The target is a DUF503 domain-containing protein from Candidatus Coatesbacteria.

Target sequence: MLYVGVLEAELFIPEARSKKERRRVVNSLKERARSRYKIAAAEVGDADRLQAATLAFATAAGSCTTVEETLDTIERLVYSGEAEVTWIRRAVRSAEELWD

Starting nanobody, numbered sequentially along the chain: EVQLVESGGGLVQAGGSLGLSCSASGLTVSNYAMGWYRQAPGKQREFVARILGTFKINYADTVKGRFTISRDNAKNTVYLQMNSLKPEDTAVYYCSSSVSPSETYWGQGTLVTVSS

All structures and effects on binding described here come from computation, and none has been measured in an experiment.

## Trial 1

Q: What does Gly53→Trp/Val99→Trp do to the starting nanobody?

A: It is predicted to be strongly deleterious, leaving no reliable model of the complex. In the starting design, Gly53 of CDR2 lies just within reach of the target's Glu75, Tyr79 and Ile88, while Val99 of CDR3 makes a backbone hydrogen bond to target Arg89. Tryptophan may be too large for the space a glycine occupied, though either mutation could be responsible. The starting design remains the baseline.

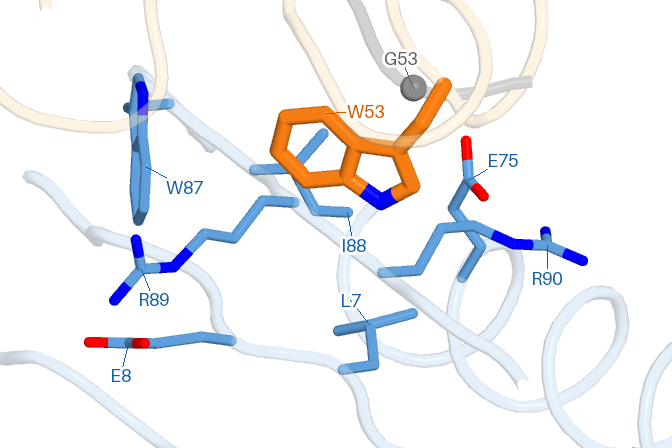
Gly53→Trp laid onto the earlier pose, with the old side chain in gray, the new one in orange, and target residues including Glu75, Ile88 and Arg90 in blue. Dashes in these pictures mark polar contacts in a single prediction; the text counts only contacts that most of the models share.

## Trial 2

Q: How does the nanobody fare with Ser30→Arg/Leu52→Val?

A: The pair is predicted to be deleterious, and its placement on the target is uncertain. Leu52 in CDR2 normally rests against the target strand from Val85 to Ile88 and hydrogen-bonds through its backbone to target Tyr79. The shorter valine may fall short of that strand. In CDR1, Ser30 only grazes target Arg90, and an arginine here could add charge repulsion. Neither mutation is kept.

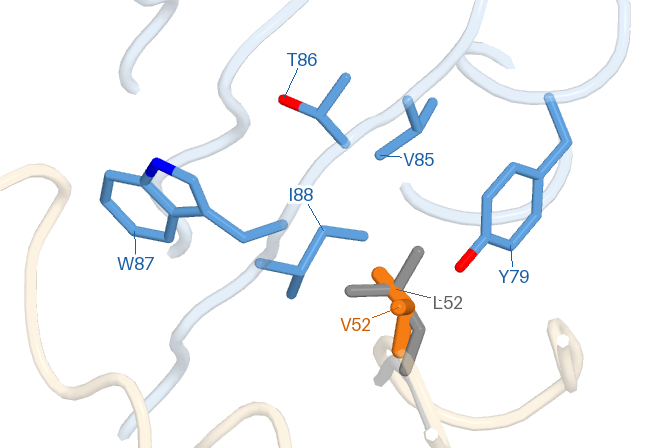
Leu52→Val with target Tyr79 and Val85 through Ile88.

## Trial 3

Q: What follows from Asn31→Thr/Leu52→Met?

A: This combination is predicted to be beneficial and becomes the baseline. In CDR1, Thr31 keeps the backbone-to-backbone hydrogen bond that Asn31 made with target Arg90, and trades packing on Arg90 and Ala91 for a further hydrogen bond to the Arg90 backbone. Met52 still lies against target Val85, Thr86 and Trp87, but gives up the Ile88 contact and the bond to Tyr79.

Elsewhere, the nanobody's Thr54 moves a hydrogen bond from target Glu75 to Asp72, and its Pro101 gains contact with target Glu10. A small polar side chain and a flexible hydrophobic one may let the loops settle better along the strand, but their contributions cannot be separated.

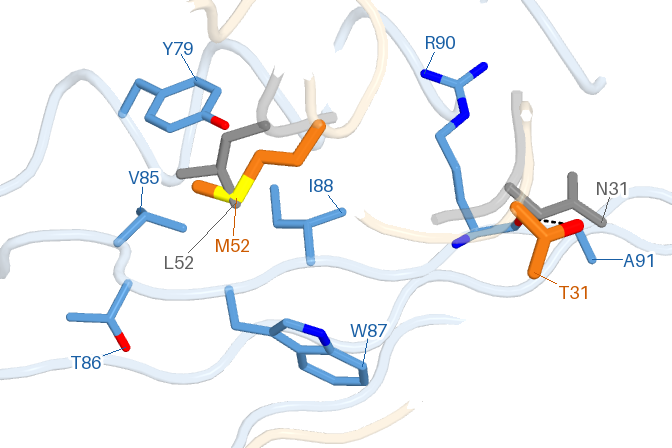
Leu52→Met and Asn31→Thr with target Tyr79, Val85 through Ile88, Arg90 and Ala91.

## Trial 4

Q: What is the effect of Tyr32→Gly in CDR1?

A: On its own, it is predicted to be strongly deleterious, with no dependable binding arrangement. The nanobody's Tyr32 lies against target Arg89, and an aromatic ring is a good partner for arginine's long chain and flat, charged tip. Glycine removes that surface and may also loosen the loop. Tyr32 stays.

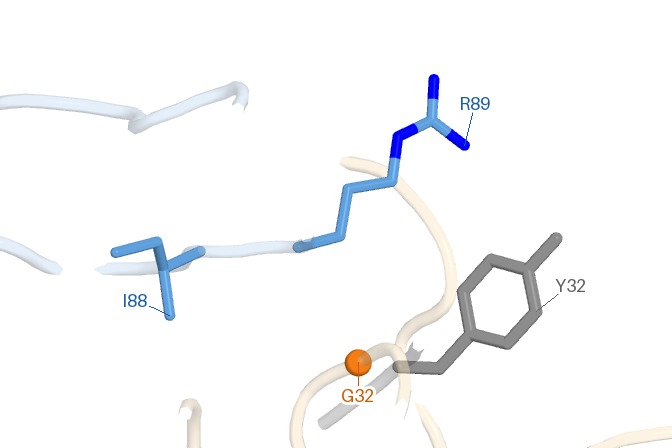
Tyr32→Gly beside target Ile88 and Arg89.

## Trial 5

Q: How does Thr54→Leu/Pro101→Ser compare with the baseline?

A: It is predicted to be highly deleterious, and the complex cannot be modelled with confidence. Thr54 in CDR2 hydrogen-bonds to target Asp72 and Arg90 and, through its backbone, to Glu75. Leucine has no polar group to offer these charged neighbours. Serine, meanwhile, lacks the rigid ring that Pro101 in CDR3 sets against target Glu10 and Trp87. Either loss could matter, and the baseline stands.

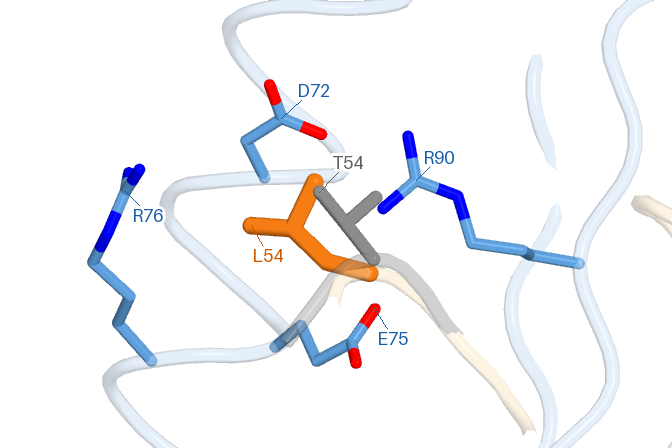
Thr54→Leu among target Asp72, Glu75, Arg76 and Arg90.

## Trial 6

Q: What happens with Gly53→Leu/Ser100→His?

A: The change is predicted to be strongly deleterious and is dropped, with no credible docking found. Both nanobody residues make only glancing contact in the baseline, Gly53 with target Glu75, Ile88 and Arg90, and Ser100 in CDR3 with target Trp87. Light contact need not mean spare room. Gly53 sits where the target's helix and strand run side by side, and a leucine may crowd them, although histidine could also be at fault.

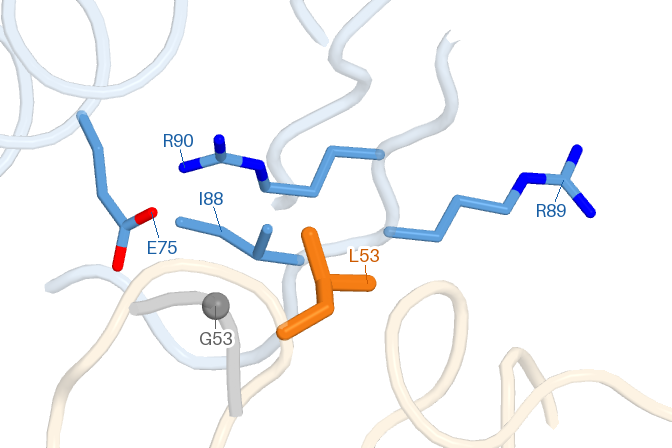
Gly53→Leu laid onto the earlier pose, near target Glu75, Ile88, Arg89 and Arg90.

## Trial 7

Q: What comes of Thr54→Arg/Lys56→Arg in CDR2?

A: Together they are predicted to be beneficial, and both enter the baseline. Arg54 replaces threonine's hydrogen bonds to target Asp72 and Arg90 with salt bridges to Glu68 and Asp72. It also lies along Asp72 and keeps the backbone bond to target Glu75. Arg56 rests on target Tyr79, as the lysine did.

Pairing a long, positive side chain with the acidic face of the helix plausibly explains the gain, despite the like charge of target Arg90 close by. A contribution from Arg56 cannot be excluded.

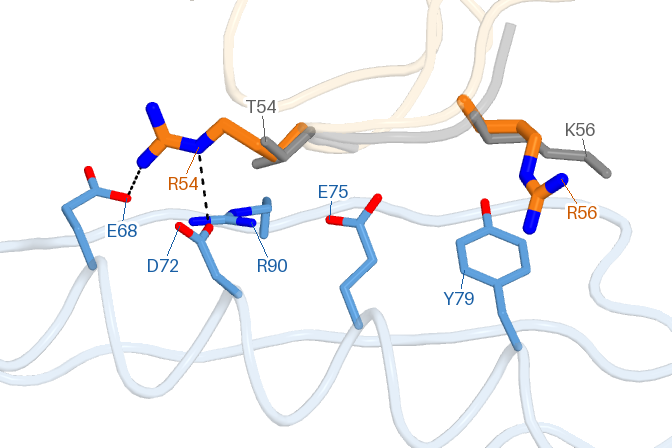
Thr54→Arg and Lys56→Arg with target Glu68, Asp72, Glu75, Tyr79 and Arg90.

## Trial 8

Q: How does CDR3 respond to Val99→Phe/Pro101→Ile?

A: The variant is predicted to be severely deleterious and has no trustworthy placement. The nanobody's Val99 bonds to target Arg89 through its backbone, so a larger side chain has no obvious contact to improve. Isoleucine is hydrophobic, but may not reproduce the loop shape that holds Pro101 against target Glu10 and Trp87. Both mutations are discarded.

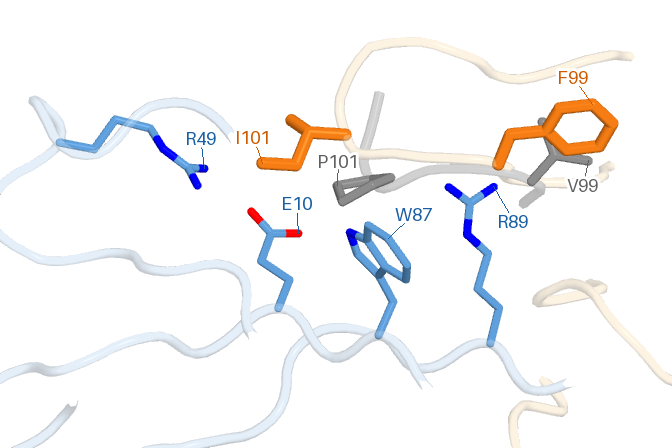
Val99→Phe and Pro101→Ile with target Glu10, Arg49, Trp87 and Arg89.

## Trial 9

Q: What does Phe55→Ile/Pro101→Val do?

A: It is predicted to be strongly deleterious, and the bound arrangement becomes unclear. Phe55 in CDR2 spreads across Asp72, Glu75 and Arg76 on the target helix, with a backbone hydrogen bond to Glu75. A branched isoleucine may cover their side chains less well than a flat ring. The nanobody also loses Pro101 from beside target Trp87, so the cause is ambiguous. The baseline is retained.

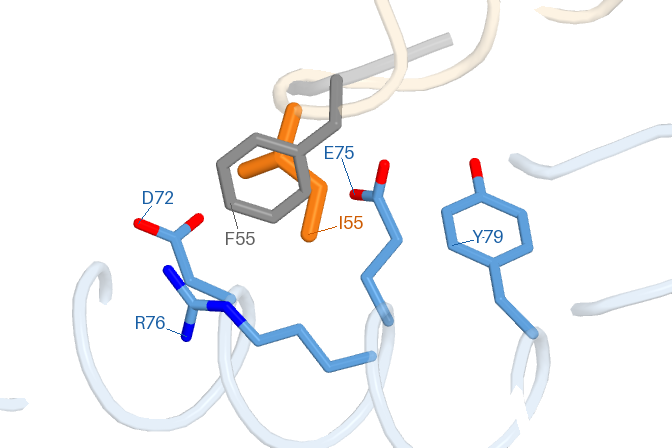
Phe55→Ile with target Asp72, Glu75, Arg76 and Tyr79.

## Trial 10

Q: What is the outcome of Ser98→Leu/Pro101→Lys in CDR3?

A: This pair is predicted to be highly deleterious and is set aside, with no convincing complex. The nanobody's Ser98 makes a backbone hydrogen bond to target Trp87, an approach that leucine's bulk might obstruct. Lys101 could in principle pair with target Glu10, but any such attraction appears not to offset the loss of the serine, the proline or both.

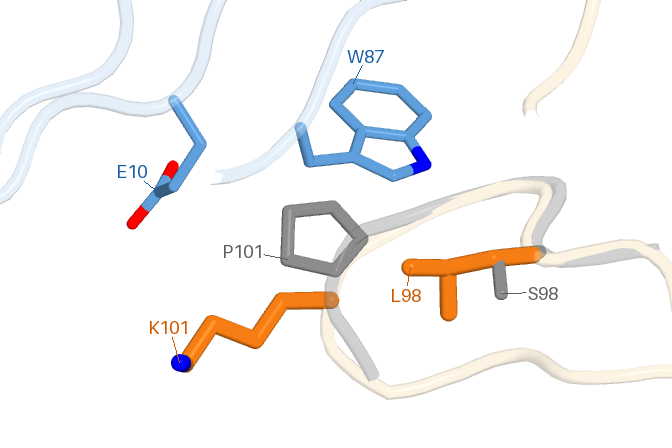
Pro101→Lys and Ser98→Leu laid onto the earlier pose, beside target Glu10 and Trp87.

## Trial 11

Q: What is the effect of Asn58→Asp in CDR2?

A: It is predicted to be neutral. Neither residue makes lasting contact with the target, which probably explains why the added charge matters little. The extra hydrogen bond from the nanobody's Thr31 to the backbone of target Arg90 disappears without evident cost. The baseline keeps Asn58.

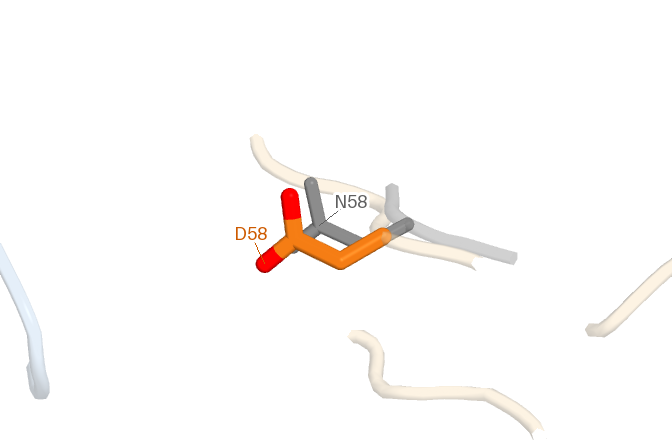
Asn58→Asp, with no target residue near enough to be drawn.

## Trial 12

Q: How does Gly53→Gln/Arg54→Lys fare?

A: It is predicted to be strongly deleterious, and no reliable complex emerges. Lysine keeps the charge of the nanobody's Arg54, but lacks the broad guanidinium group that bridges target Glu68 and Asp72. Glutamine adds bulk where Gly53 skims target Glu75, Ile88 and Arg90. Crowding there would fit the earlier tryptophan and leucine variants, so lysine itself may not be the problem. Neither mutation is adopted.

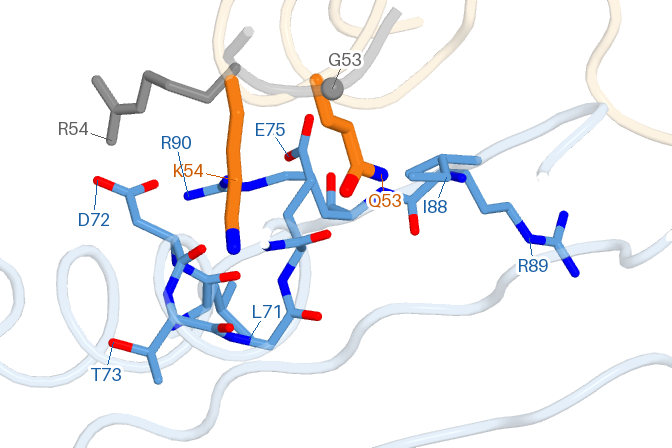
Arg54→Lys and Gly53→Gln laid onto the earlier pose, with target Leu71 through Arg76 and Ile88 through Arg90.

## Trial 13

Q: What results from Phe55→Gly/Ser98→Arg?

A: The result is predicted to be severely deleterious, with the nanobody's position on the target unresolved. Glycine strips away the ring that Phe55 lays over target Asp72, Glu75 and Arg76. Arginine puts a long, charged chain where Ser98 brings its backbone up to target Trp87. Since both helix and strand contacts may be disturbed, neither mutation can be singled out. The baseline holds.

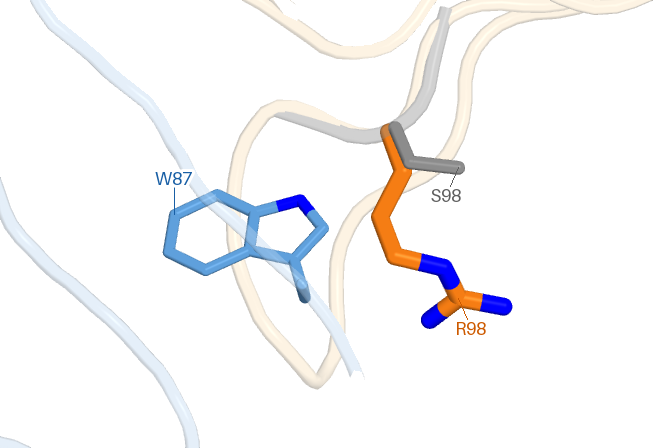
Ser98→Arg laid onto the earlier pose, next to target Trp87.

## Trial 14

Q: What does Arg54→Phe do by itself?

A: It is predicted to be strongly deleterious and yields no dependable model. Phenylalanine removes the charge clash with target Arg90, but cannot form salt bridges to target Glu68 and Asp72. Threonine and arginine both make polar contacts here, so the site seems to need polarity rather than bulk, which also fits the leucine variant. The nanobody keeps Arg54.

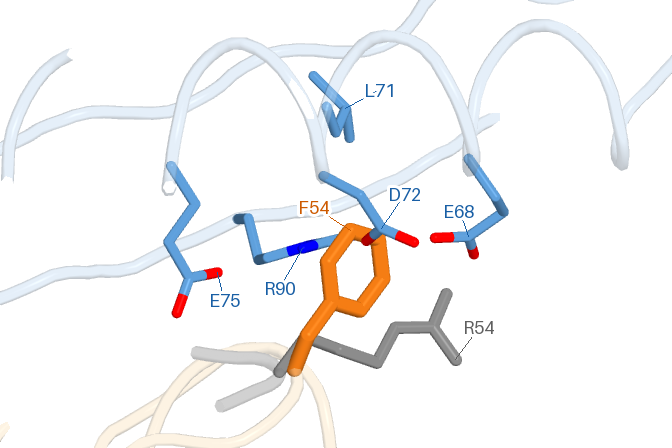
Arg54→Phe among target Glu68, Leu71, Asp72, Glu75 and Arg90.

## Trial 15

Q: How does CDR1 take Ser30→Gln/Thr31→Ala?

A: These mutations are predicted to be deleterious and are not carried forward. Gln30 merely brushes target Glu68 as well as the Arg90 that serine grazed. Ala31 keeps the backbone-to-backbone bond with target Arg90 but loses threonine's additional bond to it. That bond also vanished in the neutral Trial 11, so the contacts do not fully explain the decline.

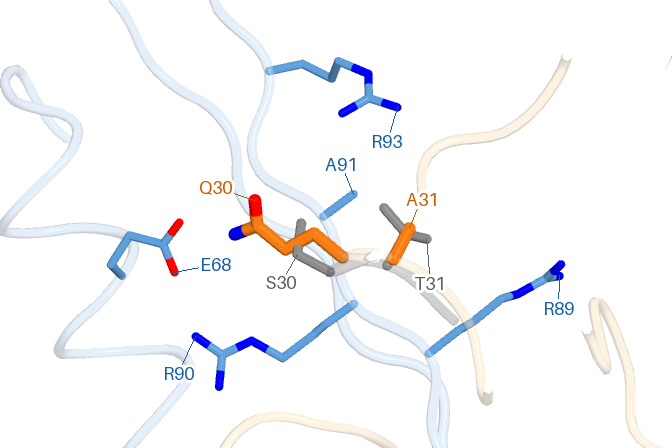
Thr31→Ala and Ser30→Gln with target Glu68, Arg89, Arg90, Ala91 and Arg93.

## Trial 16

Q: What follows from Ala33→Pro in CDR1?

A: This mutation is predicted to be beneficial and joins the baseline. Where alanine hardly reached target Trp87 and Ile88, proline sits against both. The nanobody's Met52 regains contact with Ile88 and its Ser100 forms a backbone hydrogen bond to Trp87, while its Val99 loses the bond to target Arg89. The compact ring probably fills a small hydrophobic gap and may also stiffen the loop.

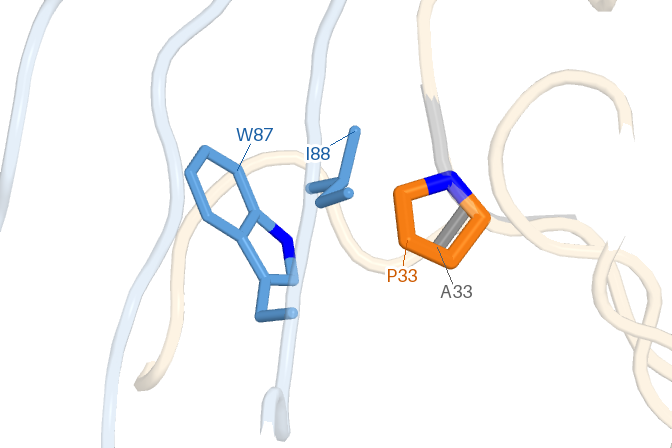
Ala33→Pro beside target Trp87 and Ile88.

## Trial 17

Q: What is the effect of Thr31→Gly/Ser100→Asp?

A: It is predicted to be highly deleterious, with no well-defined complex. Both nanobody residues now bond through their backbones, Thr31 to target Arg90 and Ser100 to target Trp87. Such bonds still depend on loop shape, which glycine may loosen. Aspartate might also be repelled by target Glu10, which touches the neighbouring Pro101. The baseline is unchanged.

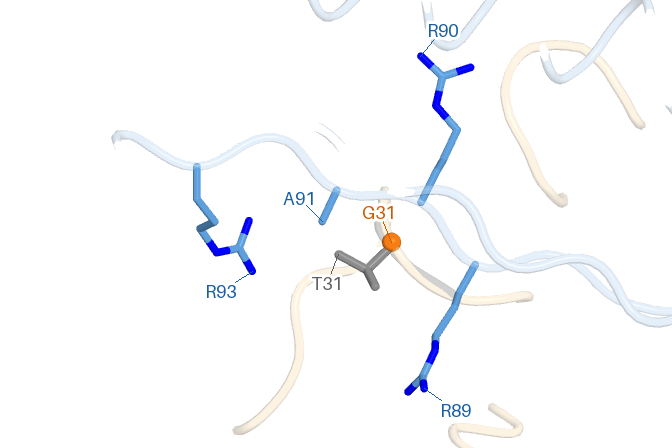
Thr31→Gly laid onto the earlier pose, with target Arg89, Arg90, Ala91 and Arg93.

## Trial 18

Q: What does Ser30→Tyr do in CDR1?

A: The swap is predicted to be neutral, and Ser30 stays. Like serine, tyrosine only skims target Arg90, so this position seems to lie at the rim of the interface. That tolerance hints that Leu52→Val and Thr31→Ala caused the declines in Trials 2 and 15, though arginine and glutamine are never tested alone at position 30.

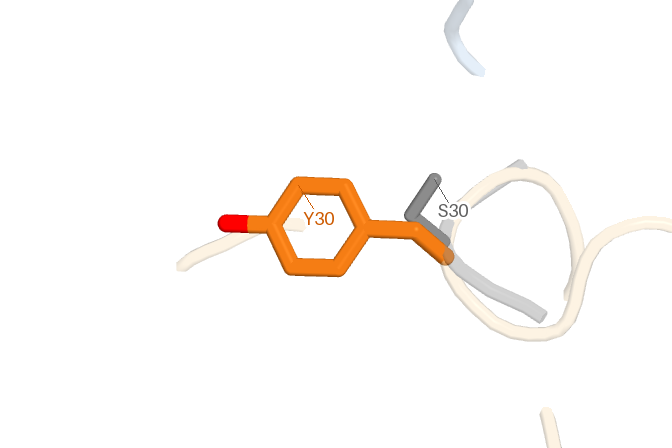
Ser30→Tyr, with no target residue close enough to be shown.

## What the target wants

The best design is the baseline from Trial 16, carrying Asn31→Thr/Ala33→Pro/Leu52→Met/Thr54→Arg/Lys56→Arg. Its interface is modelled with confidence, and it is predicted to bind far better than the starting nanobody.

Final sequence: EVQLVESGGGLVQAGGSLGLSCSASGLTVSTYPMGWYRQAPGKQREFVARIMGRFRINYADTVKGRFTISRDNAKNTVYLQMNSLKPEDTAVYYCSSSVSPSETYWGQGTLVTVSS

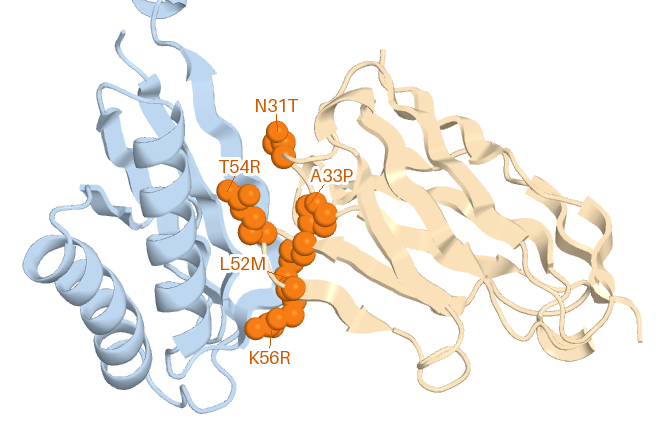
The whole final complex, with the target in pale blue, the nanobody in pale orange and the side chains that differ from the start as orange spheres.

Along the target helix, the predictions favor a polar, preferably positive residue at nanobody position 54, where arginine pairs with target Glu68 and Asp72. Beside it, aromatic Phe55 covers target Asp72, Glu75 and Arg76, and the long chain of Arg56 rests on target Tyr79.

Along the target strand, they favor close hydrophobic packing and backbone hydrogen bonds. The nanobody's Pro33 and Met52 meet target Trp87 and Ile88, its Pro101 meets Trp87 and Glu10, and its Tyr32 lies against Arg89. The small nanobody residues Ser98 and Ser100 bond through their backbones to Trp87, and Thr31 does so to Arg90, while the nanobody's Arg50 hydrogen-bonds to the backbone of target Thr86.

The predictions argue most directly against removing the nanobody's Tyr32 ring or placing a hydrophobic ring at position 54. They also disfavor enlarging its Gly53, Ser98, Val99 or Ser100, shrinking residues 31 or 52, and replacing Phe55 or Pro101, although that evidence comes entirely from paired mutations. Nanobody positions 30 and 58 each tolerate a substitution but show no predicted gain.